# Side-chain swaps in a minibinder for a SUMO protein

A site where a beta strand runs beside a helix poses a mixed chemical problem: exposed backbone groups need hydrogen-bond partners, nonpolar side chains need cover, and the charges around them need water or a counter-charge. The target here is the small ubiquitin-related modifier (SUMO) of Plectus sambesii, and its partner is a 64-residue minibinder.

Target sequence: MSQSSEEVDKKPLKAINTDGPPSESKEDKSLTLKVKDQNGVELTFRYKKTATLHKLFDYYCEQMNFSAALVRFIYDGVHILAKQTPEELNLKDGDVIEVFARQDGGGRHYY

Starting binder: SPPYYRVIKNNTLVVVRRDTLELIDRGETVMTVEAKNMGIKPGESAKDIAKRFARKFGYTFIEN

Nothing here is measured in a laboratory: every structure and outcome is a computed prediction. Each candidate is made from, and compared with, the parent sequence, meaning the best design so far. Swaps carry forward only when a candidate improves on it.

1. M31Q+V33P changes two residues on binder strand 4. M31 lies against target F45, Y47, L56 and Y59, and V33 against target F45 and Y59. Against the parent sequence, the pair likely loses heavily on binding. No reliable bound arrangement emerges. Glutamine brings a polar amide to a nonpolar patch and proline can disrupt a strand, so either could be responsible.

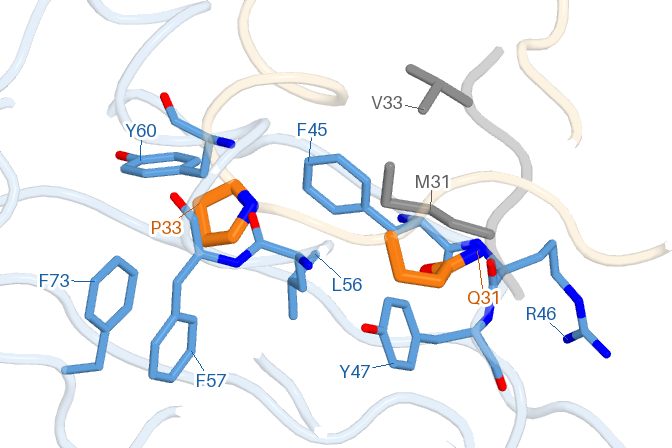
M31Q+V33P overlaid on the parent's pose near target F45, Y47 and L56, with old side chains gray, new ones orange and target residues blue. Each close-up shows one of several predicted models, with close polar atoms joined by dashes; only those that persist from model to model count as bonds in the text.

2. L21R+E28M replaces binder L21, which grazes target Y59 from strand 3, and E28, which forms a salt bridge to target K48 from strand 4. The predicted effect on binding is strongly unfavorable. The binder cannot be placed with confidence. Losing an acid while adding a base may suit this lysine-bearing surface poorly, though the two effects are not separated.

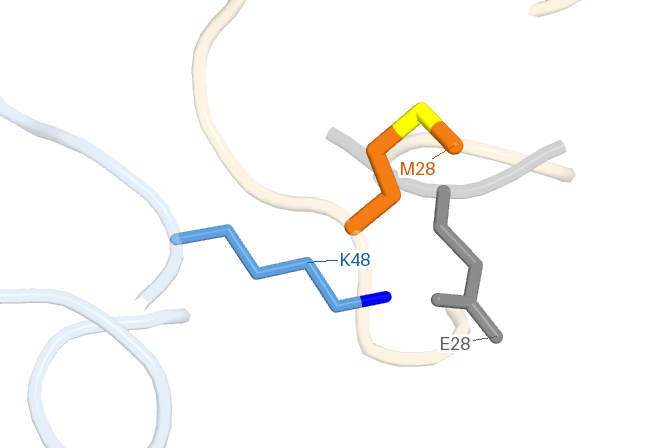
E28M overlaid on the parent's pose beside target K48.

3. V30A shortens a strand 4 residue that nestles against target Y47, A51 and K55 and pairs its backbone with target K48. The binder is now predicted to bind far less readily. Its placement becomes uncertain, suggesting that valine's two extra methyl groups supply packing that holds the paired strands together.

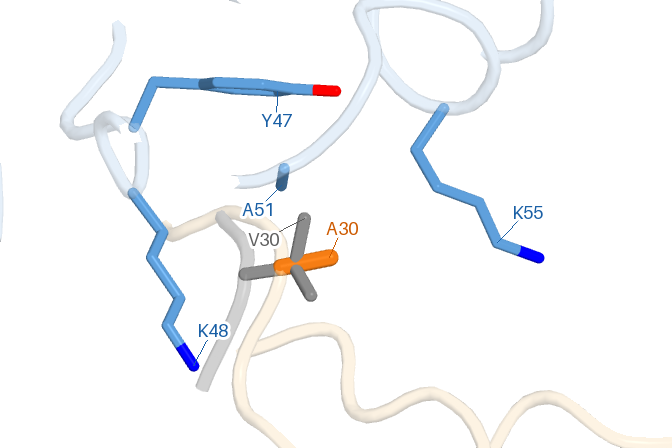
V30A among target Y47, K48, A51 and K55.

4. E22Y+M38I alters binder E22 on strand 3, which has no lasting target contact, and loop residue M38, whose backbone hydrogen-bonds to target Q63. The pair weakens predicted binding. Y22 finds no steady partner, and I38 only brushes target Y59 and Q63. Branching near the backbone might disturb the loop's hydrogen bond, but neither swap is tested alone.

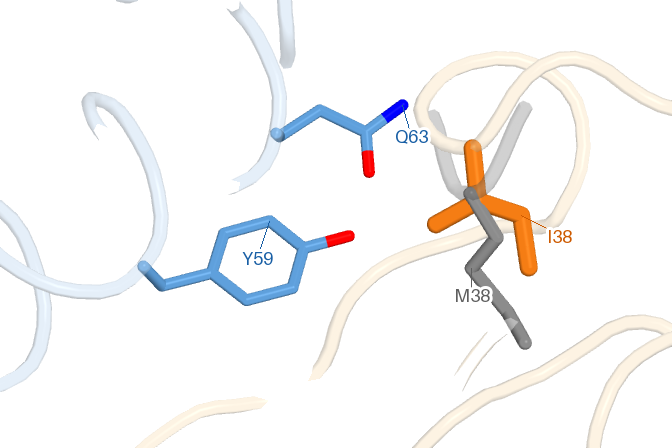
M38I beside target Y59 and Q63.

5. T29E+F53V changes binder T29, which skims target K48 from strand 4, and F53, which rests on target Y59 from the helix. What this does to computed binding is essentially nothing. E29 lightly touches target K26 and K48, V53 loses steady contact, and binder K56 gains packing against target Q63. Either the ring is dispensable or the other changes compensate.

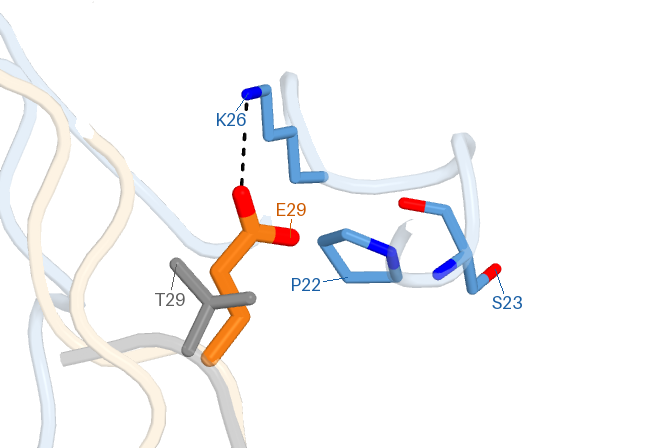
T29E near target P22, S23 and K26, with the old binder overlaid on the new pose.

6. E28R reverses the charge of the binder residue salt-bridged to target K48. Once it is introduced, the modelled interaction weakens sharply. R28 sits close to that positive lysine, and binder V30 loses its packing against target K55. Repulsion in place of attraction is the likely cause.

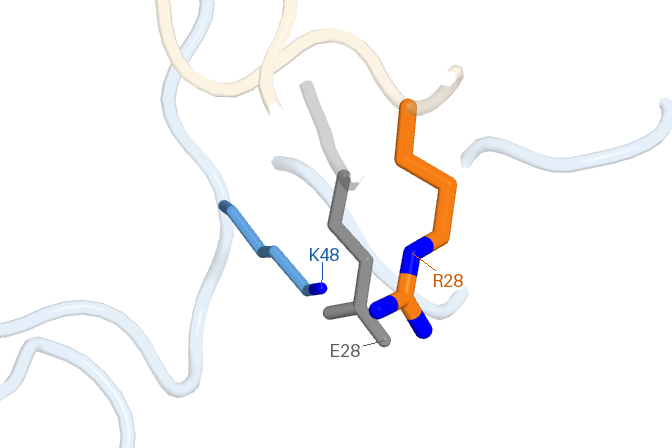
E28R beside target K48.

7. D25N+M38K replaces binder D25, in faint contact with target K55 from strand 3, and M38, backbone-bonded to target Q63. Against the parent sequence, this candidate likely loses by a wide margin. N25 keeps the faint contact, while K38 loses the hydrogen bond and merely grazes target L43 and Q63. Both swaps make the binder more positive, which may be costly near the target's basic residues.

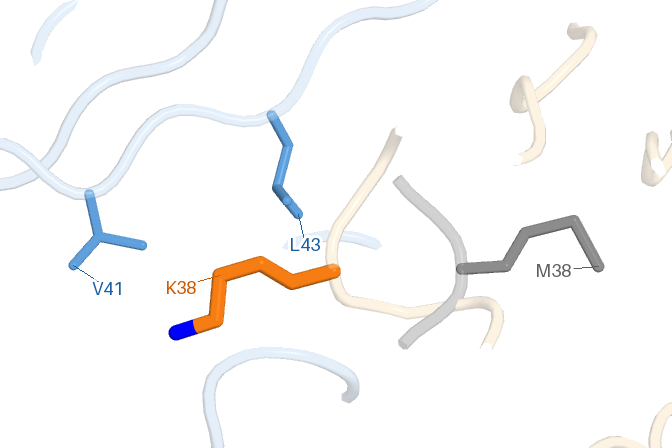
M38K near target V41 and L43, with the old binder overlaid on the new pose.

8. T32S removes a methyl group from a strand 4 residue that both leans on target R46 and pairs with its backbone. The computed call on binding is unfavorable. S32 keeps the backbone bond without the packing. Serine favors strands less than threonine does, so the cost may lie in a less stable strand as much as in that contact.

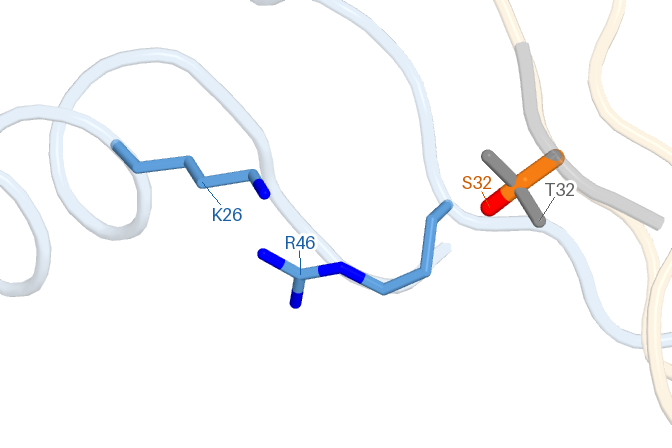
T32S with target K26 and R46.

9. F57H puts a smaller, more polar ring on the binder helix, where phenylalanine meets target Y59 and E62. The binder is expected to bind about as before. H57 retains only the contact with target E62, suggesting that this position need not reach target Y59.

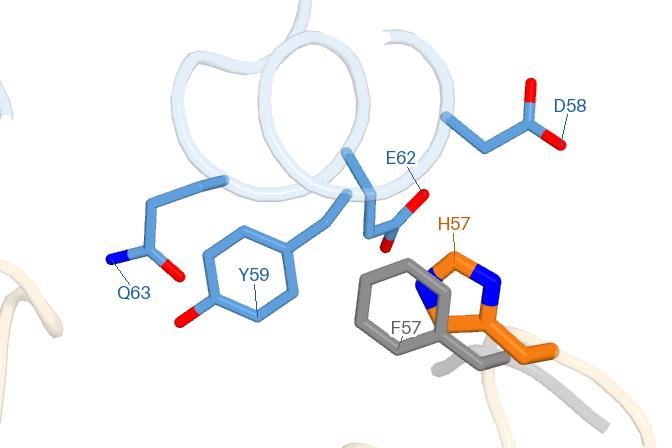
F57H facing target D58, Y59, E62 and Q63.

10. E22M removes a strand 3 acid with no steady partner on the target. The swap leaves predicted binding about unchanged. M22 makes no lasting contact either, which probably explains the tolerance.

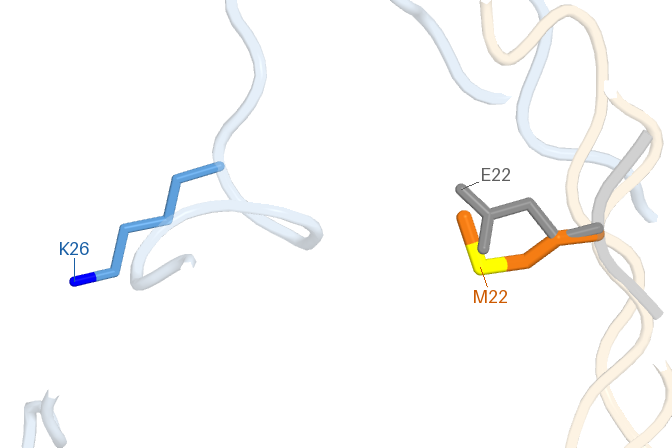
E22M shown with target K26.

11. F57Y adds a hydroxyl to the binder ring lying against target Y59 and E62. Its predicted effect on binding is to reduce it greatly. Y57 contacts target E62 and Q63 and leaves Y59. Histidine gives up that same contact harmlessly, so the trouble may be accommodating a longer, rigid side chain with a polar tip.

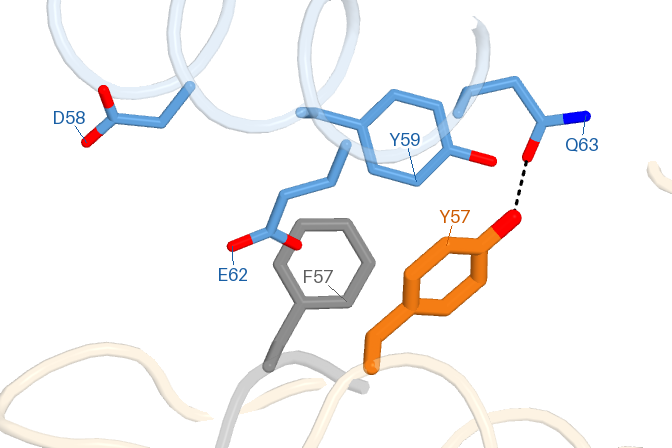
F57Y facing target D58, Y59, E62 and Q63.

12. T12W+K56A replaces two hydrogen-bonding binder residues: T12 on strand 2 reaches target K55, and K56 on the helix reaches the backbone of target E62. With both introduced, the computed interaction weakens severely. No trustworthy complex results. Tryptophan's bulk, the removal of the lysine side chain, or both could be at fault.

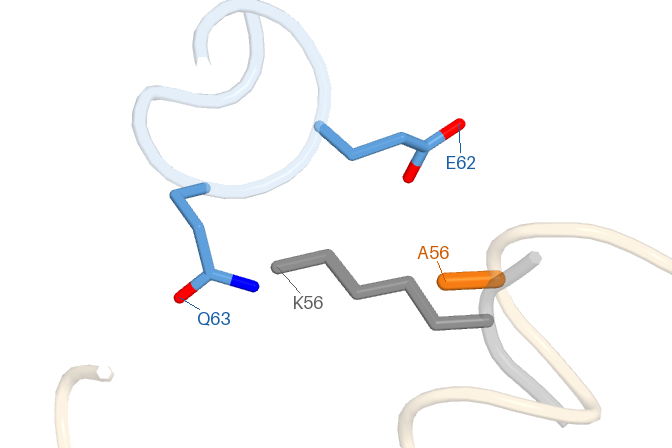
K56A beside target E62 and Q63.

13. D25K reverses a binder charge that only skirts target K55. Against the parent sequence, it likely loses badly on binding. K25 has no stable contact, and binder V30 no longer rests on target K55. Together with candidate 7, this suggests that the aspartate contributes through electrostatic attraction, which needs no close packing.

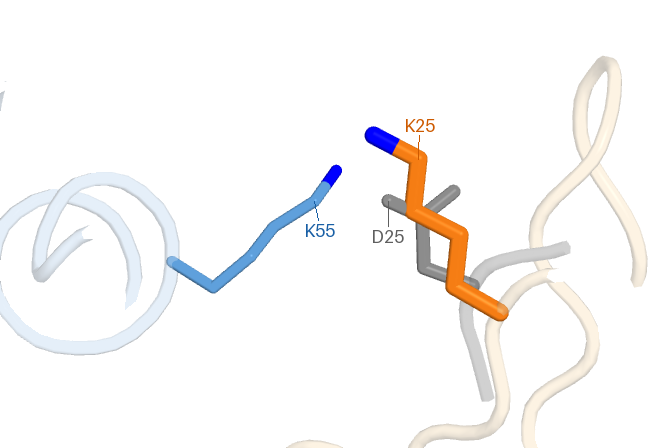
D25K near target K55.

14. T12I+T32M exchanges two binder threonines, one hydrogen-bonded to target K55 and the other packed and backbone-paired with target R46. The prediction for binding is neutral. I12 now packs against target K55, while M32 keeps only the backbone bond. Neither hydroxyl appears essential, although opposing effects could cancel.

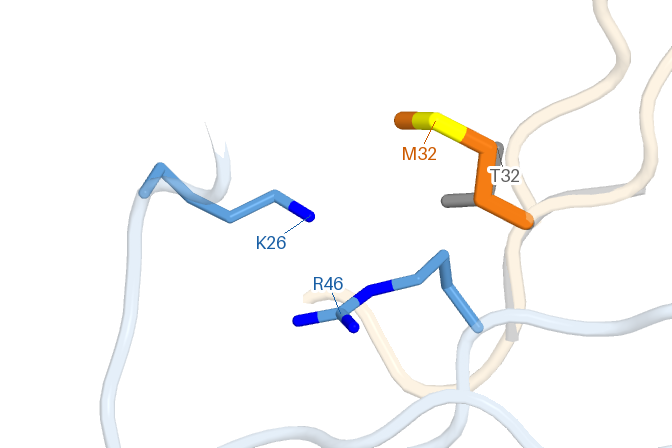
T32M with target K26 and R46.

15. N37H changes a binder loop residue that touches target L43 and T44 and hydrogen-bonds to the T44 backbone. The binder is now predicted to bind more readily, and this candidate becomes the parent sequence. H37 keeps that bond, packs against target L43, F45, Y59 and Q63, hydrogen-bonds to Y59, and uses its backbone to bond with Q63. Binder M31 also gains contact with target K55. The polar ring plausibly helps by bridging the target's strand and helix.

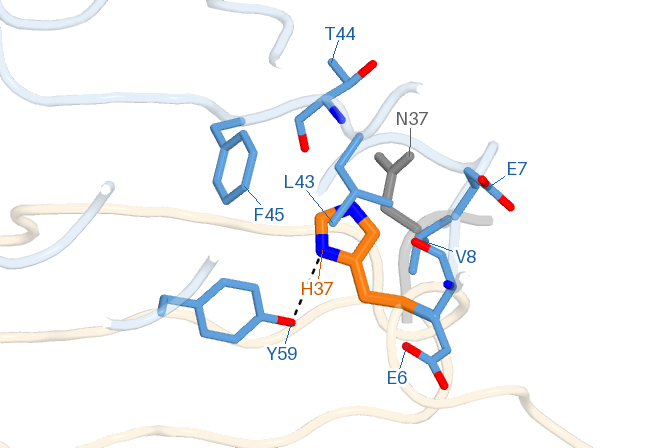
N37H near target L43, T44, F45 and Y59, with the old binder overlaid on the new pose.

16. K56R enlarges a binder helix residue that now lies against target E62 and Q63. The swap weakens modelled binding. R56 hydrogen-bonds to the backbone of target E62, but binder M31 loses target K55, and binder H37 loses its packing with target F45 and its bond to Y59. In this parent, fitting arginine's broader tip may unsettle the surrounding interface.

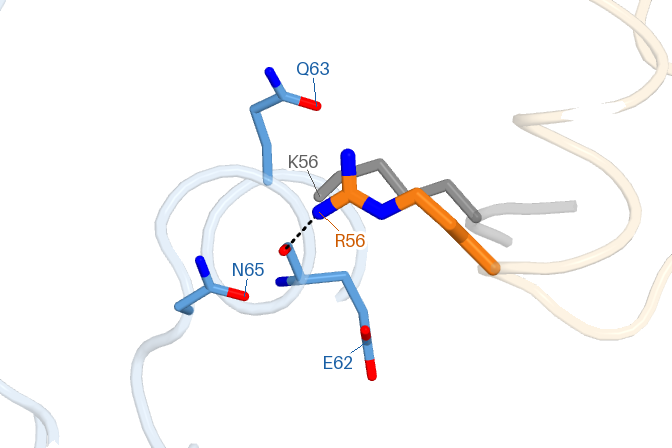
K56R beside target E62, Q63 and N65.

17. F57M puts a flexible chain in place of the binder ring, which now touches target Y59, E62 and Q63. What it does to predicted binding is improve it, so it joins N37H in the parent sequence. The binder shifts, and M57 settles against target D58 and E62. Binder H37 gains packing with target T44, while the M31 and H37 contacts lost in candidate 16 disappear here too, so they seem dispensable. Methionine's flexibility may let the two helices fit together better.

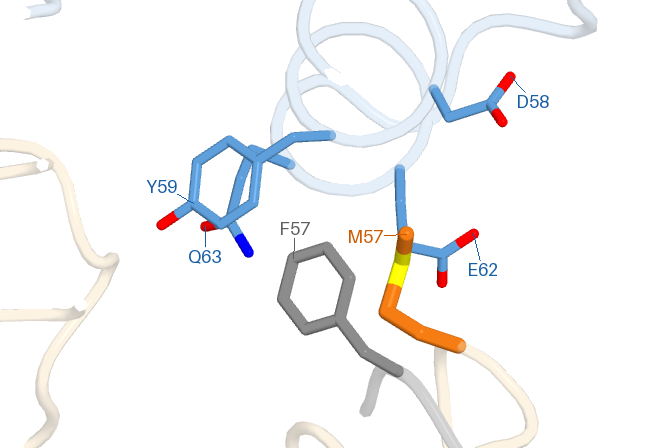
F57M facing target D58, Y59, E62 and Q63.

18. M57L introduces a branch where the binder's methionine meets target D58 and E62. Once it is in place, the interaction is expected to weaken greatly. L57 contacts target Y59 and E62 and misses D58. Both side chains are nonpolar, so shape and reach probably make the difference.

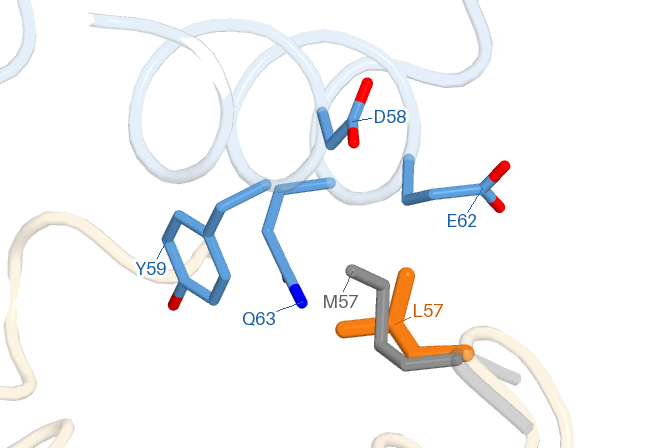
M57L facing target D58, Y59, E62 and Q63.

19. H37Y+K56R changes binder H37, now packed against target L43 and T44 with its backbone bonded to target Y59, and binder K56, which rests on target E62. Against the parent sequence, the pair likely wins on binding, and both swaps are kept. Y37 preserves the histidine's contacts, while R56 only grazes target E62. These contacts do not explain the gain. K56R alone is unfavorable in an earlier parent, but the setting has changed, so neither swap can take sole credit.

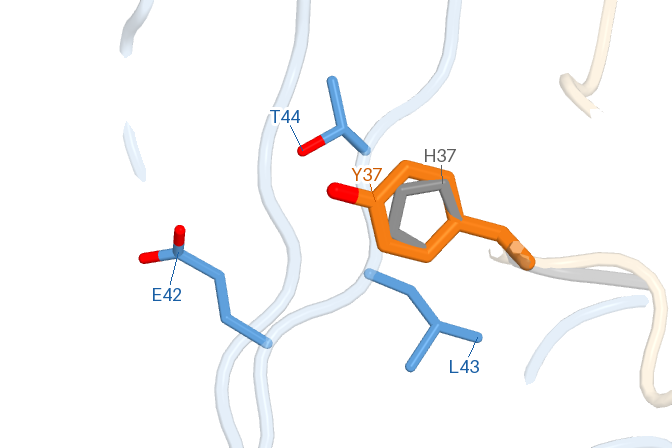
H37Y near target E42, L43 and T44, with the old binder overlaid on the new pose.

The best design overall carries N37Y+K56R+F57M relative to the start. It is predicted to bind far better than the starting binder, with a confidently modelled interface.

Final binder: SPPYYRVIKNNTLVVVRRDTLELIDRGETVMTVEAKYMGIKPGESAKDIAKRFARRMGYTFIEN

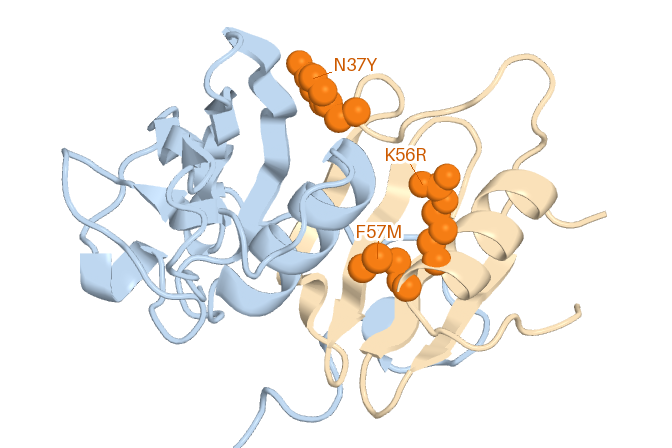
The final complex, with the target pale blue, the binder pale orange and the side chains of N37Y+K56R+F57M as orange spheres.

The predictions favor a binder whose strand 4 pairs with target K48 and R46 through the backbone at positions 30 and 32, while nonpolar V30, M31 and V33 cover the patch around target F45, Y47 and Y59. Around this core, binder T12 and L23 meet target K55, and binder L21 and F53 meet target Y59. Acids are favored at binder positions 25 and 28, near target K55 and K48. So are an aromatic ring at loop position 37 and a flexible methionine at helix position 57, with arginine at 56 supported only alongside Y37 and M57.

The predictions argue against positive charge at binder positions 25 and 28, smaller side chains at 30 and 32, and tyrosine or leucine at 57. With less certainty, because the swaps come as a pair, they also discourage a polar residue at 31 or proline at 33.